# A minibinder for a universal stress protein

The target is a universal stress protein from Thermodesulfobacteriota.

Target sequence: MNLISKILAPIDCSEASINALNYAIKIAKKHRAELTVLYVVSYLKGTGSQAFSKDKGPNLTIKKGAKNQLEESWKSLGENEIEADLVVEYGDPFTEIMRCAKSKKNDVIVMGSHGRTGLMHVVMGSVAEKVVRYSPIPVLVVKDESHDLFQKFDYEYDLHKQY

Starting binder sequence: SKAKKILENLVKFFKAIVEEAKEFFGDDYDGDAVDVEINLVRYFKYKGIPKKDIKEVLKDEKSTKKLIKKIFGGNEKLVKAFFKALKKYVQ

Structure prediction before any mutation:
């Protein structure tokens, strides 16, 4: 029985999320774990070519575009040793990450601290903050501090959030 | 016993998680820092860990803490946190 066996790597195809995905790949190889790469396409009312309404959902063009973007992101990593389950979902990133983790029975989430809308003065983006706050499984948060290589271990359990 | 095995597997799993963060900070990693975020009681509830079995191992708290320490190693903060989570879970 593998200790770490089913890793979930949520991405939004940003550089920060791909950095975290590289970390997830290293863990998956080390533990011979299954890797799910989840790209959640957020709804954006009336904006952009990837936007879709909550009421109608994504059309085929949006679905094909999202799938291609995920596959291209995966291919660009040049990974040959493991196969990943490449999953696209549509909706609120926090909700879809939690749903995927439950459905796939993942035992750990590996994700970036920031996504496409990350701000340099903010320690953690809103999606990552929610996942950390509410996830029932361990979360490994990969931070983008390219010029500051330091040991950081922030061990936390949250007894005061239990009912 | 079944109860002891459940405890051993829980401790070993969390040891593996914590060690992944530690490994990336210290050695060959030339990149981003990694934080580990864990809610032990929420995890136990999510996995449906049998309270009966946890209550059984907690009948001998000294032996249980010694077992956790043997597996986790010398990180006293983690040992204490894990032990407190077991007790809270079965309250």
């Amino acid at each position: 029985m593998n200790l770490i066996s089913k890793i979930l790597a949520p991405i939004d195809c940003s550089e920060a999320s791909i950095n975290a995905l590289n970390y997830a790949i290293k863990i998956a190889k080390k533990h011979r774990a299954e890797l799910t790469v989840l790209y959640v396409v957020s709804y954006l009312k009336g904006t952009g070519s990837q936007a879709f309404s909550k009421d109608k959902g994504p059309n085929l063009t949006i679905k094909k575009g999202a799938k291609n973007q995920l596959e291209e992101s995966w291919k660009s990593l040049g990974e040959n040793e493991i196969e990943a389950d490449l999953v696209v979902e549509y909706g609120d990133p926090f909700t879809e990450i939690m749903r995927c983790a439950k459905s796939k029975k993942n035992d750990v989430i590996v994700m970036g601290s920031h996504g496409r809308t990350g701000l340099m003065h903010v320690v953690m983006g809103s999606v990552a903050e929610k996942v950390v706050r509410y996830s029932p499984i361990p979360v490994l948060v990969v931070k983008d501090e390219s010029h500051d290589l330091f040991q950081k271990f922030d061990y936390e359990y949250d007894l005061h959030k239990q009912y | 016993s079944k109860a002891k095995k459940i405890l051993e597997n829980l401790v070993k799993f969390f040891k593996a998680i914590v060690e992944e963060a530690k490994e990336f900070f210290g050695d060959d990693y030339d990149g981003d820092a990694v934080d580990v975020e864990i809610n032990l009681v929420r995890y136990f509830k999510y996995k449906g860990i049998p309270k009966k079995d946890i209550k059984e191992v907690l009948k001998d708290e000294k032996s249980t803490k010694k077992l956790i320490k043997k597996i986790f190693g010398g990180n006293e903060k983690l040992v204490k946190a894990f032990f407190k989570a077991l007790k809270k879970y079965v309250q």

All structures and binding effects described here are computed predictions, not laboratory measurements.

## Helix 2 and the residues leading into it

What does R42S, in the binder's helix 2, do to the starting design?

Predicted binding is reduced. Arginine hydrogen-bonds to the backbone of target R133 and S135 and lies against Y134 and P136. Serine only grazes P136, and the binder adopts a different pose. The short side chain probably cannot reach the backbone of this target loop. The starting design remains the reference, the best design so far.

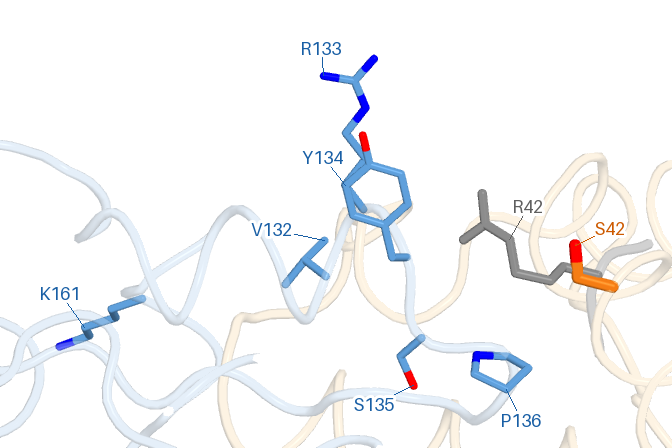
R42S beside target R133, Y134, S135 and P136, with the old side chain in gray, the new one in orange and target residues in blue. Throughout, dashed lines are the polar contacts of just the one model drawn; the text goes by what most predictions agree on, which may be fewer bonds.

How does the binder fare with A33V/I38V/R42P/Y46A?

It ranks far lower, and no reliable pose emerges. In the reference, binder A33 makes a backbone hydrogen bond with target K143, I38 brushes P138, and R42 and Y46 both rest against P136. Proline lacks arginine's hydrogen-bonding groups and can distort a helix, while alanine removes the tyrosine ring. Either could contribute, but the trial cannot separate the swaps.

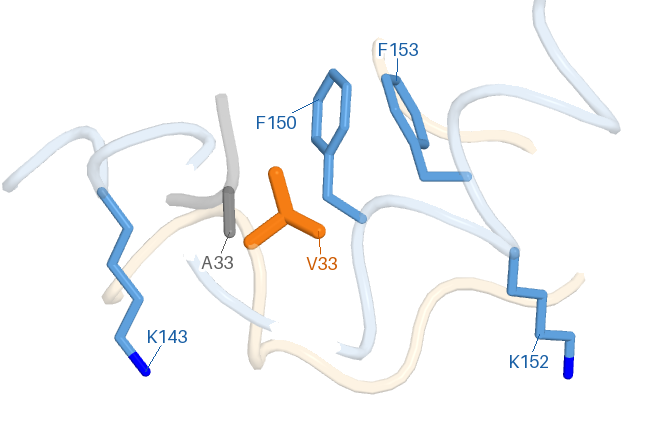
A33V near target K143, F150 and F153.

What follows from A16K/E37D/L40Y/V41F, spread over helix 1, the strand and helix 2?

The set is predicted to destabilize the complex greatly, leaving the binder's placement uncertain. Binder A16 had nestled against target L3 and I4, and E37 had touched V132 while pairing its backbone with V139. Binder L40 and V41 made little or no contact. A charged lysine beside hydrophobic residues, or crowding by the new rings, may be responsible.

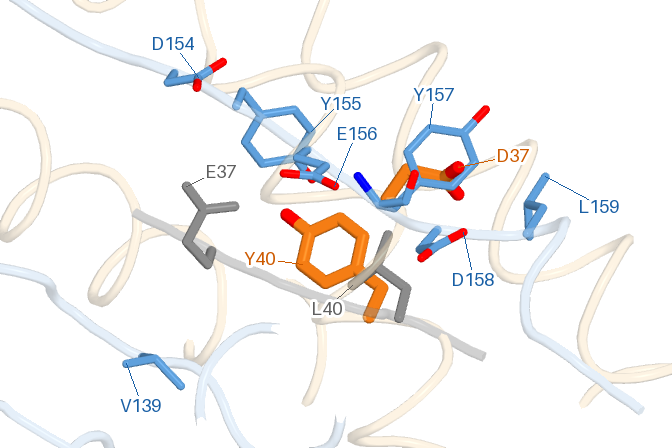
E37D and L40Y near target V139 and Y155, with the variant laid onto the reference pose.

## Helix 1, helix 5 and the strand

Where does E20L/Y29E/N39E/Y46H place the binder against the reference?

It ranks much lower, without a dependable pose. Binder E20, in helix 1, had leaned on target I27, formed a salt bridge with K30 and hydrogen-bonded to H31. Binder Y46 had covered target P136 and I137, while loop residues Y29 and N39 contributed little contact. Leucine cannot keep the polar bonds, and histidine is less hydrophobic than tyrosine, but no single cause can be identified.

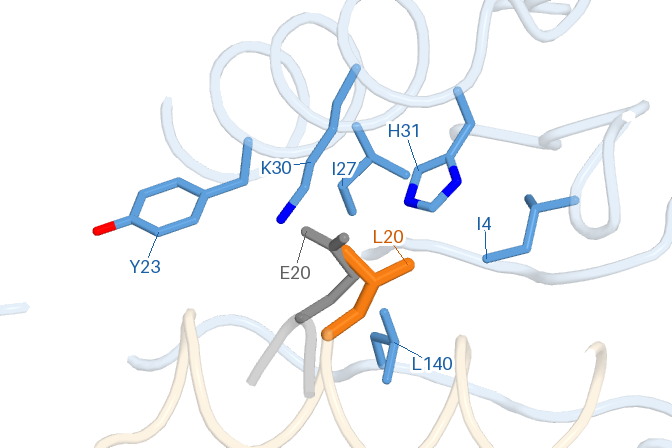
E20L beside target I27, K30 and H31.

What is the effect of I17V/V18F/V36A/N39K?

Predicted binding is essentially unchanged, although the pose differs. In helix 1, binder V17 keeps target I4 and P138 but gives up V108, and F18 loses valine's contact with F153. On the strand, A36 no longer reaches target L140, while the loop's K39 skims V132. The new pose may make up for the lost packing. The reference stays.

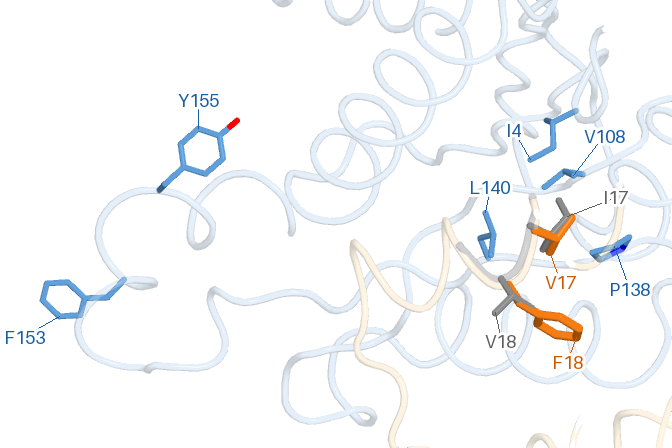
I17V and V18F near target I4, V108, P138 and F153.

How does the complex respond to K45Q/K84R/A85L/K88R, in helices 2 and 5?

Predicted affinity falls sharply. None of these binder positions holds a steady target contact before or after, so their own contacts do not explain the result. The pose shifts: binder K12, I17 and E20 lose packing with target L3, P138 and I27, respectively, though I17 gains L140. The effect may be indirect.

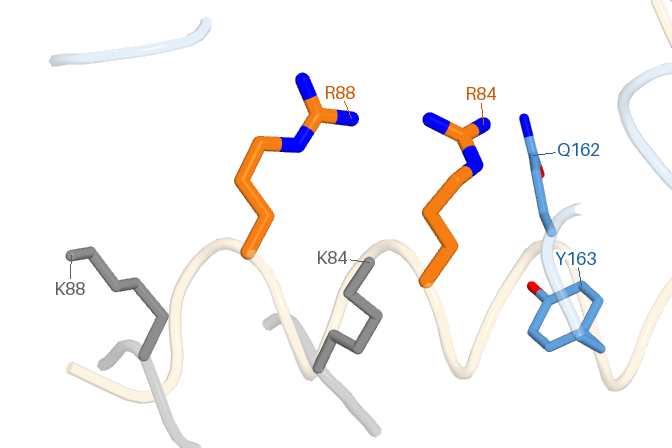
K84R and K88R with target Q162 and Y163, the old binder laid onto the new pose.

What happens with A33Q/D35L/V36I/E37H, in and just before the binder's strand?

Predicted binding is improved, and this design becomes the reference. The backbone hydrogen bonds to target K143, V141 and V139 all persist. Binder L35 trades aspartate's salt bridge with target K143 for packing against F150, I36 stays on L140, and H37 adds a hydrogen bond to the backbone of V132. The pose also shifts, bringing binder F13 onto target V108 and I17 onto L140. Added packing and hydrogen bonding along an intact strand plausibly help, although the credit belongs to the set.

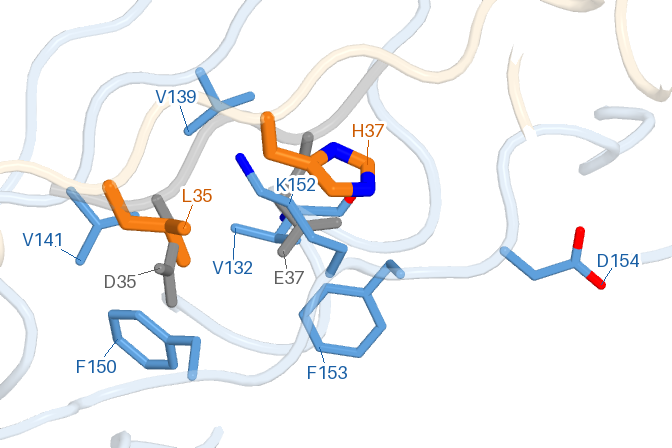
E37H and D35L beside target V132, V139, V141 and F150.

## Position 20 and the loop before the strand

How does E19S/E20Q/N39Q/K45S compare with this reference?

It ranks far lower, and its pose is unresolved. Binder E20 had lain against target Y23, I27 and K30, with a salt bridge to K30, and N39 had touched Y157. Binder E19 and K45 had no lasting contacts. Removing negative charges near target K30 might matter, but the other swaps confound that reading.

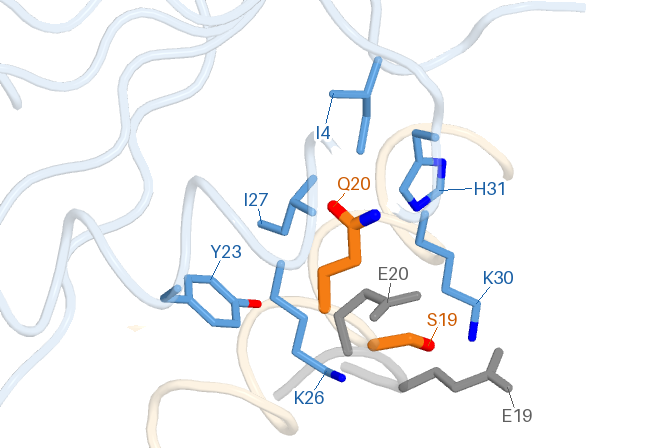
E20Q and E19S near target Y23, I27 and K30, with the variant laid onto the reference pose.

What does E20R do by itself?

This swap is predicted to destabilize the complex severely. Arginine still lies along target I27 and K30 and hydrogen-bonds to H31, but it places a positive charge beside K30 where there had been a salt bridge. As the pose shifts, binder F13 leaves target V108 and I17 leaves Y23 and L140. Charge repulsion is a likely contributor.

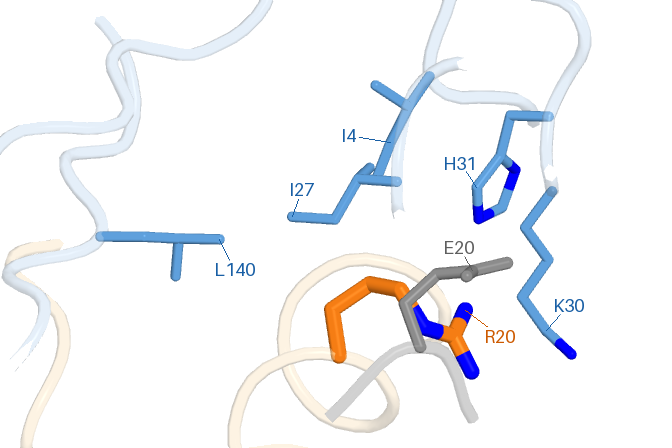
E20R beside target I27, K30 and H31, with the old binder laid onto the new pose.

What comes of D32E/K45V/A81I/K88L, in the loop and helices 2 and 5?

Predicted affinity falls. Binder D32 had been close to the like-charged target D148, whereas E32 hydrogen-bonds to N19 and meets Y23. Binder I81 gains target Y157, L88 grazes L159, and V45 makes no steady contact. However, the pose moves, again separating binder F13 from target V108 and I17 from Y23 and L140. Those losses may outweigh the gains.

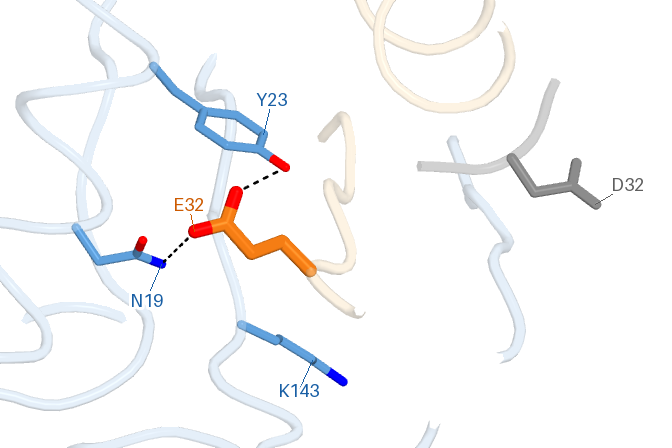
D32E near target N19 and Y23, with the old binder laid onto the new pose.

What does E20V do by itself?

Predicted affinity rises, and the swap is carried into the reference. Valine gives up the salt bridge with target K30 and fits against Y23, K26 and I27. In the shifted pose, binder L35 also reaches target V141 and H160, and G31 forms a backbone hydrogen bond with Y163. The salt bridge is therefore dispensable in this design. A compact nonpolar group seems to suit the tyrosine ring, the isoleucine and the lysine's hydrocarbon stem. Leucine appeared here only alongside other swaps, so its own effect is unknown.

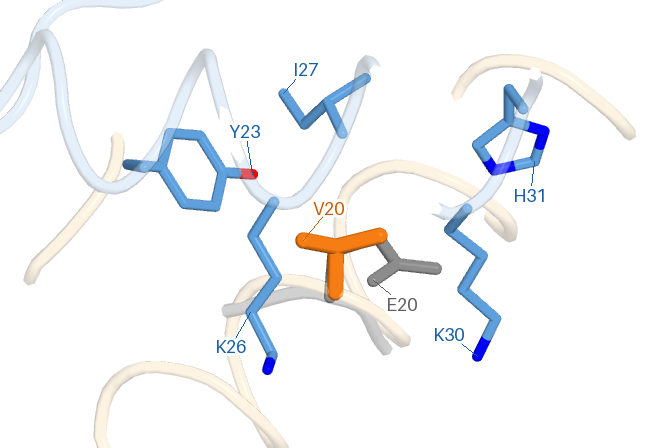
E20V beside target Y23, K26, I27 and K30.

## The faces of helices 1 and 5

How does F14Y/A16F/F25R/A85L affect the complex?

Predicted binding is greatly reduced. Binder F16 spreads over target I4, I27, K30 and H31, where alanine made only glancing contact. Meanwhile, Y14 loosens from target K161, L85 loses Y157, and R25 merely brushes Y23. Binder I17 and A21 also lose interactions with target Y23, and V20 loses K26. The added bulk may disturb the seating of helix 1, though no swap is isolated.

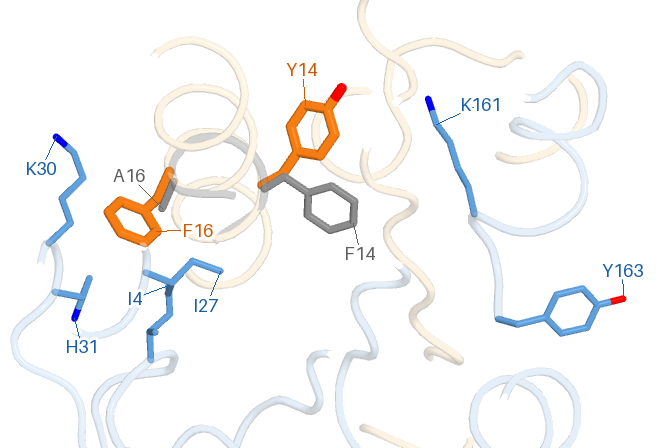
A16F and F14Y near target I4, I27, K30, H31 and K161.

What is the result of F14R/N75D/L78A/F82Q?

The set is predicted to stabilize the complex and is adopted as the reference. Binder R14 lets go of target K161, A78 rests on Y155 where leucine had met H160, and Q82 touches L159 more lightly than phenylalanine did. Binder D75 just reaches target Y155. Elsewhere, binder D32 is no longer near the like-charged target D148, but G31 loses its bond to Y163. The contacts offer no clear explanation, although relief of repulsion or crowding could contribute.

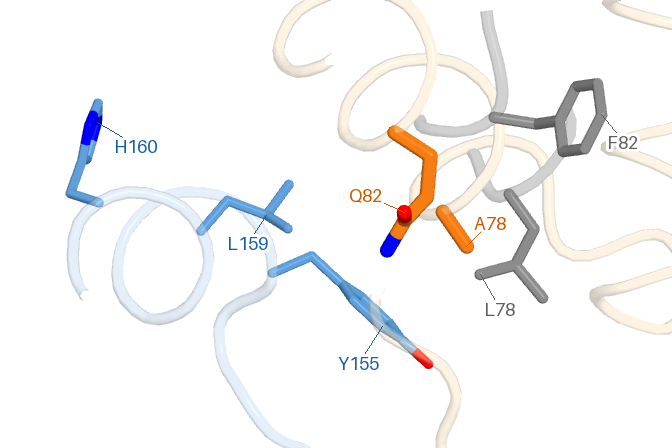
L78A and F82Q near target Y155, L159 and H160.

## Around the ends of the strand

Does D32Q, in the loop before the strand, alter the prediction?

Predicted binding is about the same, so the swap is not kept. Aspartate and glutamine both only skim target K143, suggesting that the charge at this position matters little in the current pose.

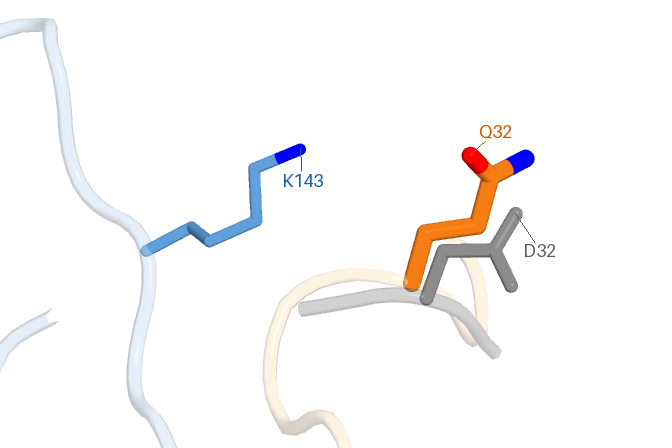
D32Q beside target K143.

How does R42K, in helix 2, compare with the reference?

It ranks about level, and arginine stays. Lysine keeps the hydrogen bond to the backbone of target R133 and the packing on P136. It loses the bond to K161 and touches Y163 in place of Y134. Together with the earlier serine result, this suggests that a long side chain able to donate hydrogen bonds suits the position.

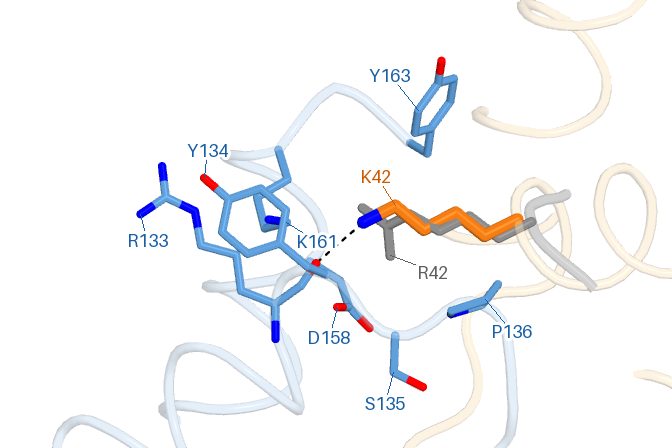
R42K near target R133, Y134, P136, K161 and Y163.

What changes with N9E/L10F/I17V/I38Y?

Predicted affinity holds roughly steady, and the reference is retained. Binder E9 meets target M1, F10 gains L3 and P138, and Y38 stays on P138. Binder V17 loses target I4 but keeps L140 and its backbone bond to Y23. Gains and losses may cancel, or these extra contacts may add little.

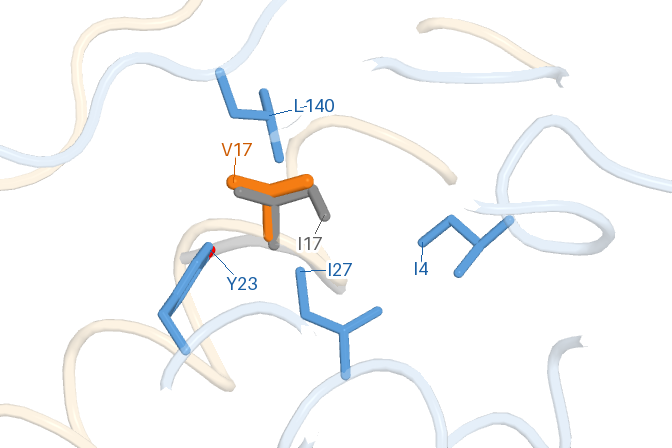
I17V beside target I4, Y23 and L140.

## What the target asks of a binder

The best design carries A33Q/D35L/V36I/E37H, E20V and F14R/N75D/L78A/F82Q. It ranks far above the start, with a confidently predicted interface.

Final binder sequence: SKAKKILENLVKFRKAIVEVAKEFFGDDYDGDQVLIHINLVRYFKYKGIPKKDIKEVLKDEKSTKKLIKKIFGGDEKAVKAQFKALKKYVQ

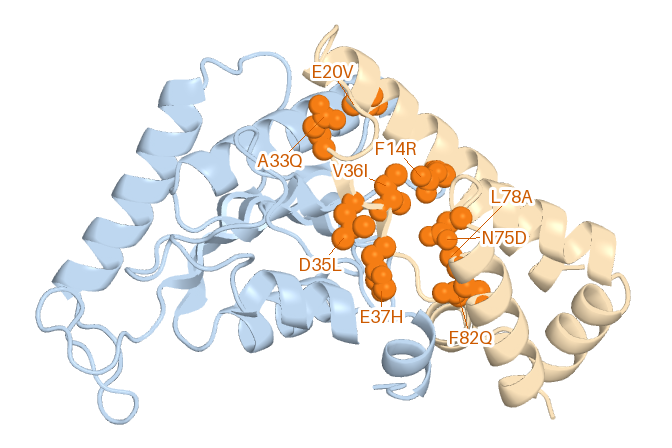
The whole final complex, with the target in pale blue, the binder in pale orange and side chains that differ from the start as orange spheres.

The predictions favor a binder strand whose backbone, at positions 33, 35 and 37, pairs with target K143, V141 and V139. The preferred version places hydrophobic L35 and I36 against target F150 and L140, with H37 hydrogen-bonding to V132.

On binder helix 1, the favored design sets hydrophobic F13 and I17 into the patch formed by target I4, V108, P138 and L140. Compact V20 and aromatic F24 lie against target Y23 and K26, while acidic E19 and E23 pair with K30. On helix 2, the predictions support arginine or lysine at position 42 to reach the backbone of target R133, and every retained design has Y46 over P136 and I137. On helix 5, alanines at 78 and 85 suffice to meet target Y155 and L159.

The clearest things to avoid are arginine at binder position 20, beside target K30, and a short side chain such as serine at 42. Large residues at 16, replacements of Y46 and leucine at 85 also deserve caution, although they appear only in combined swaps.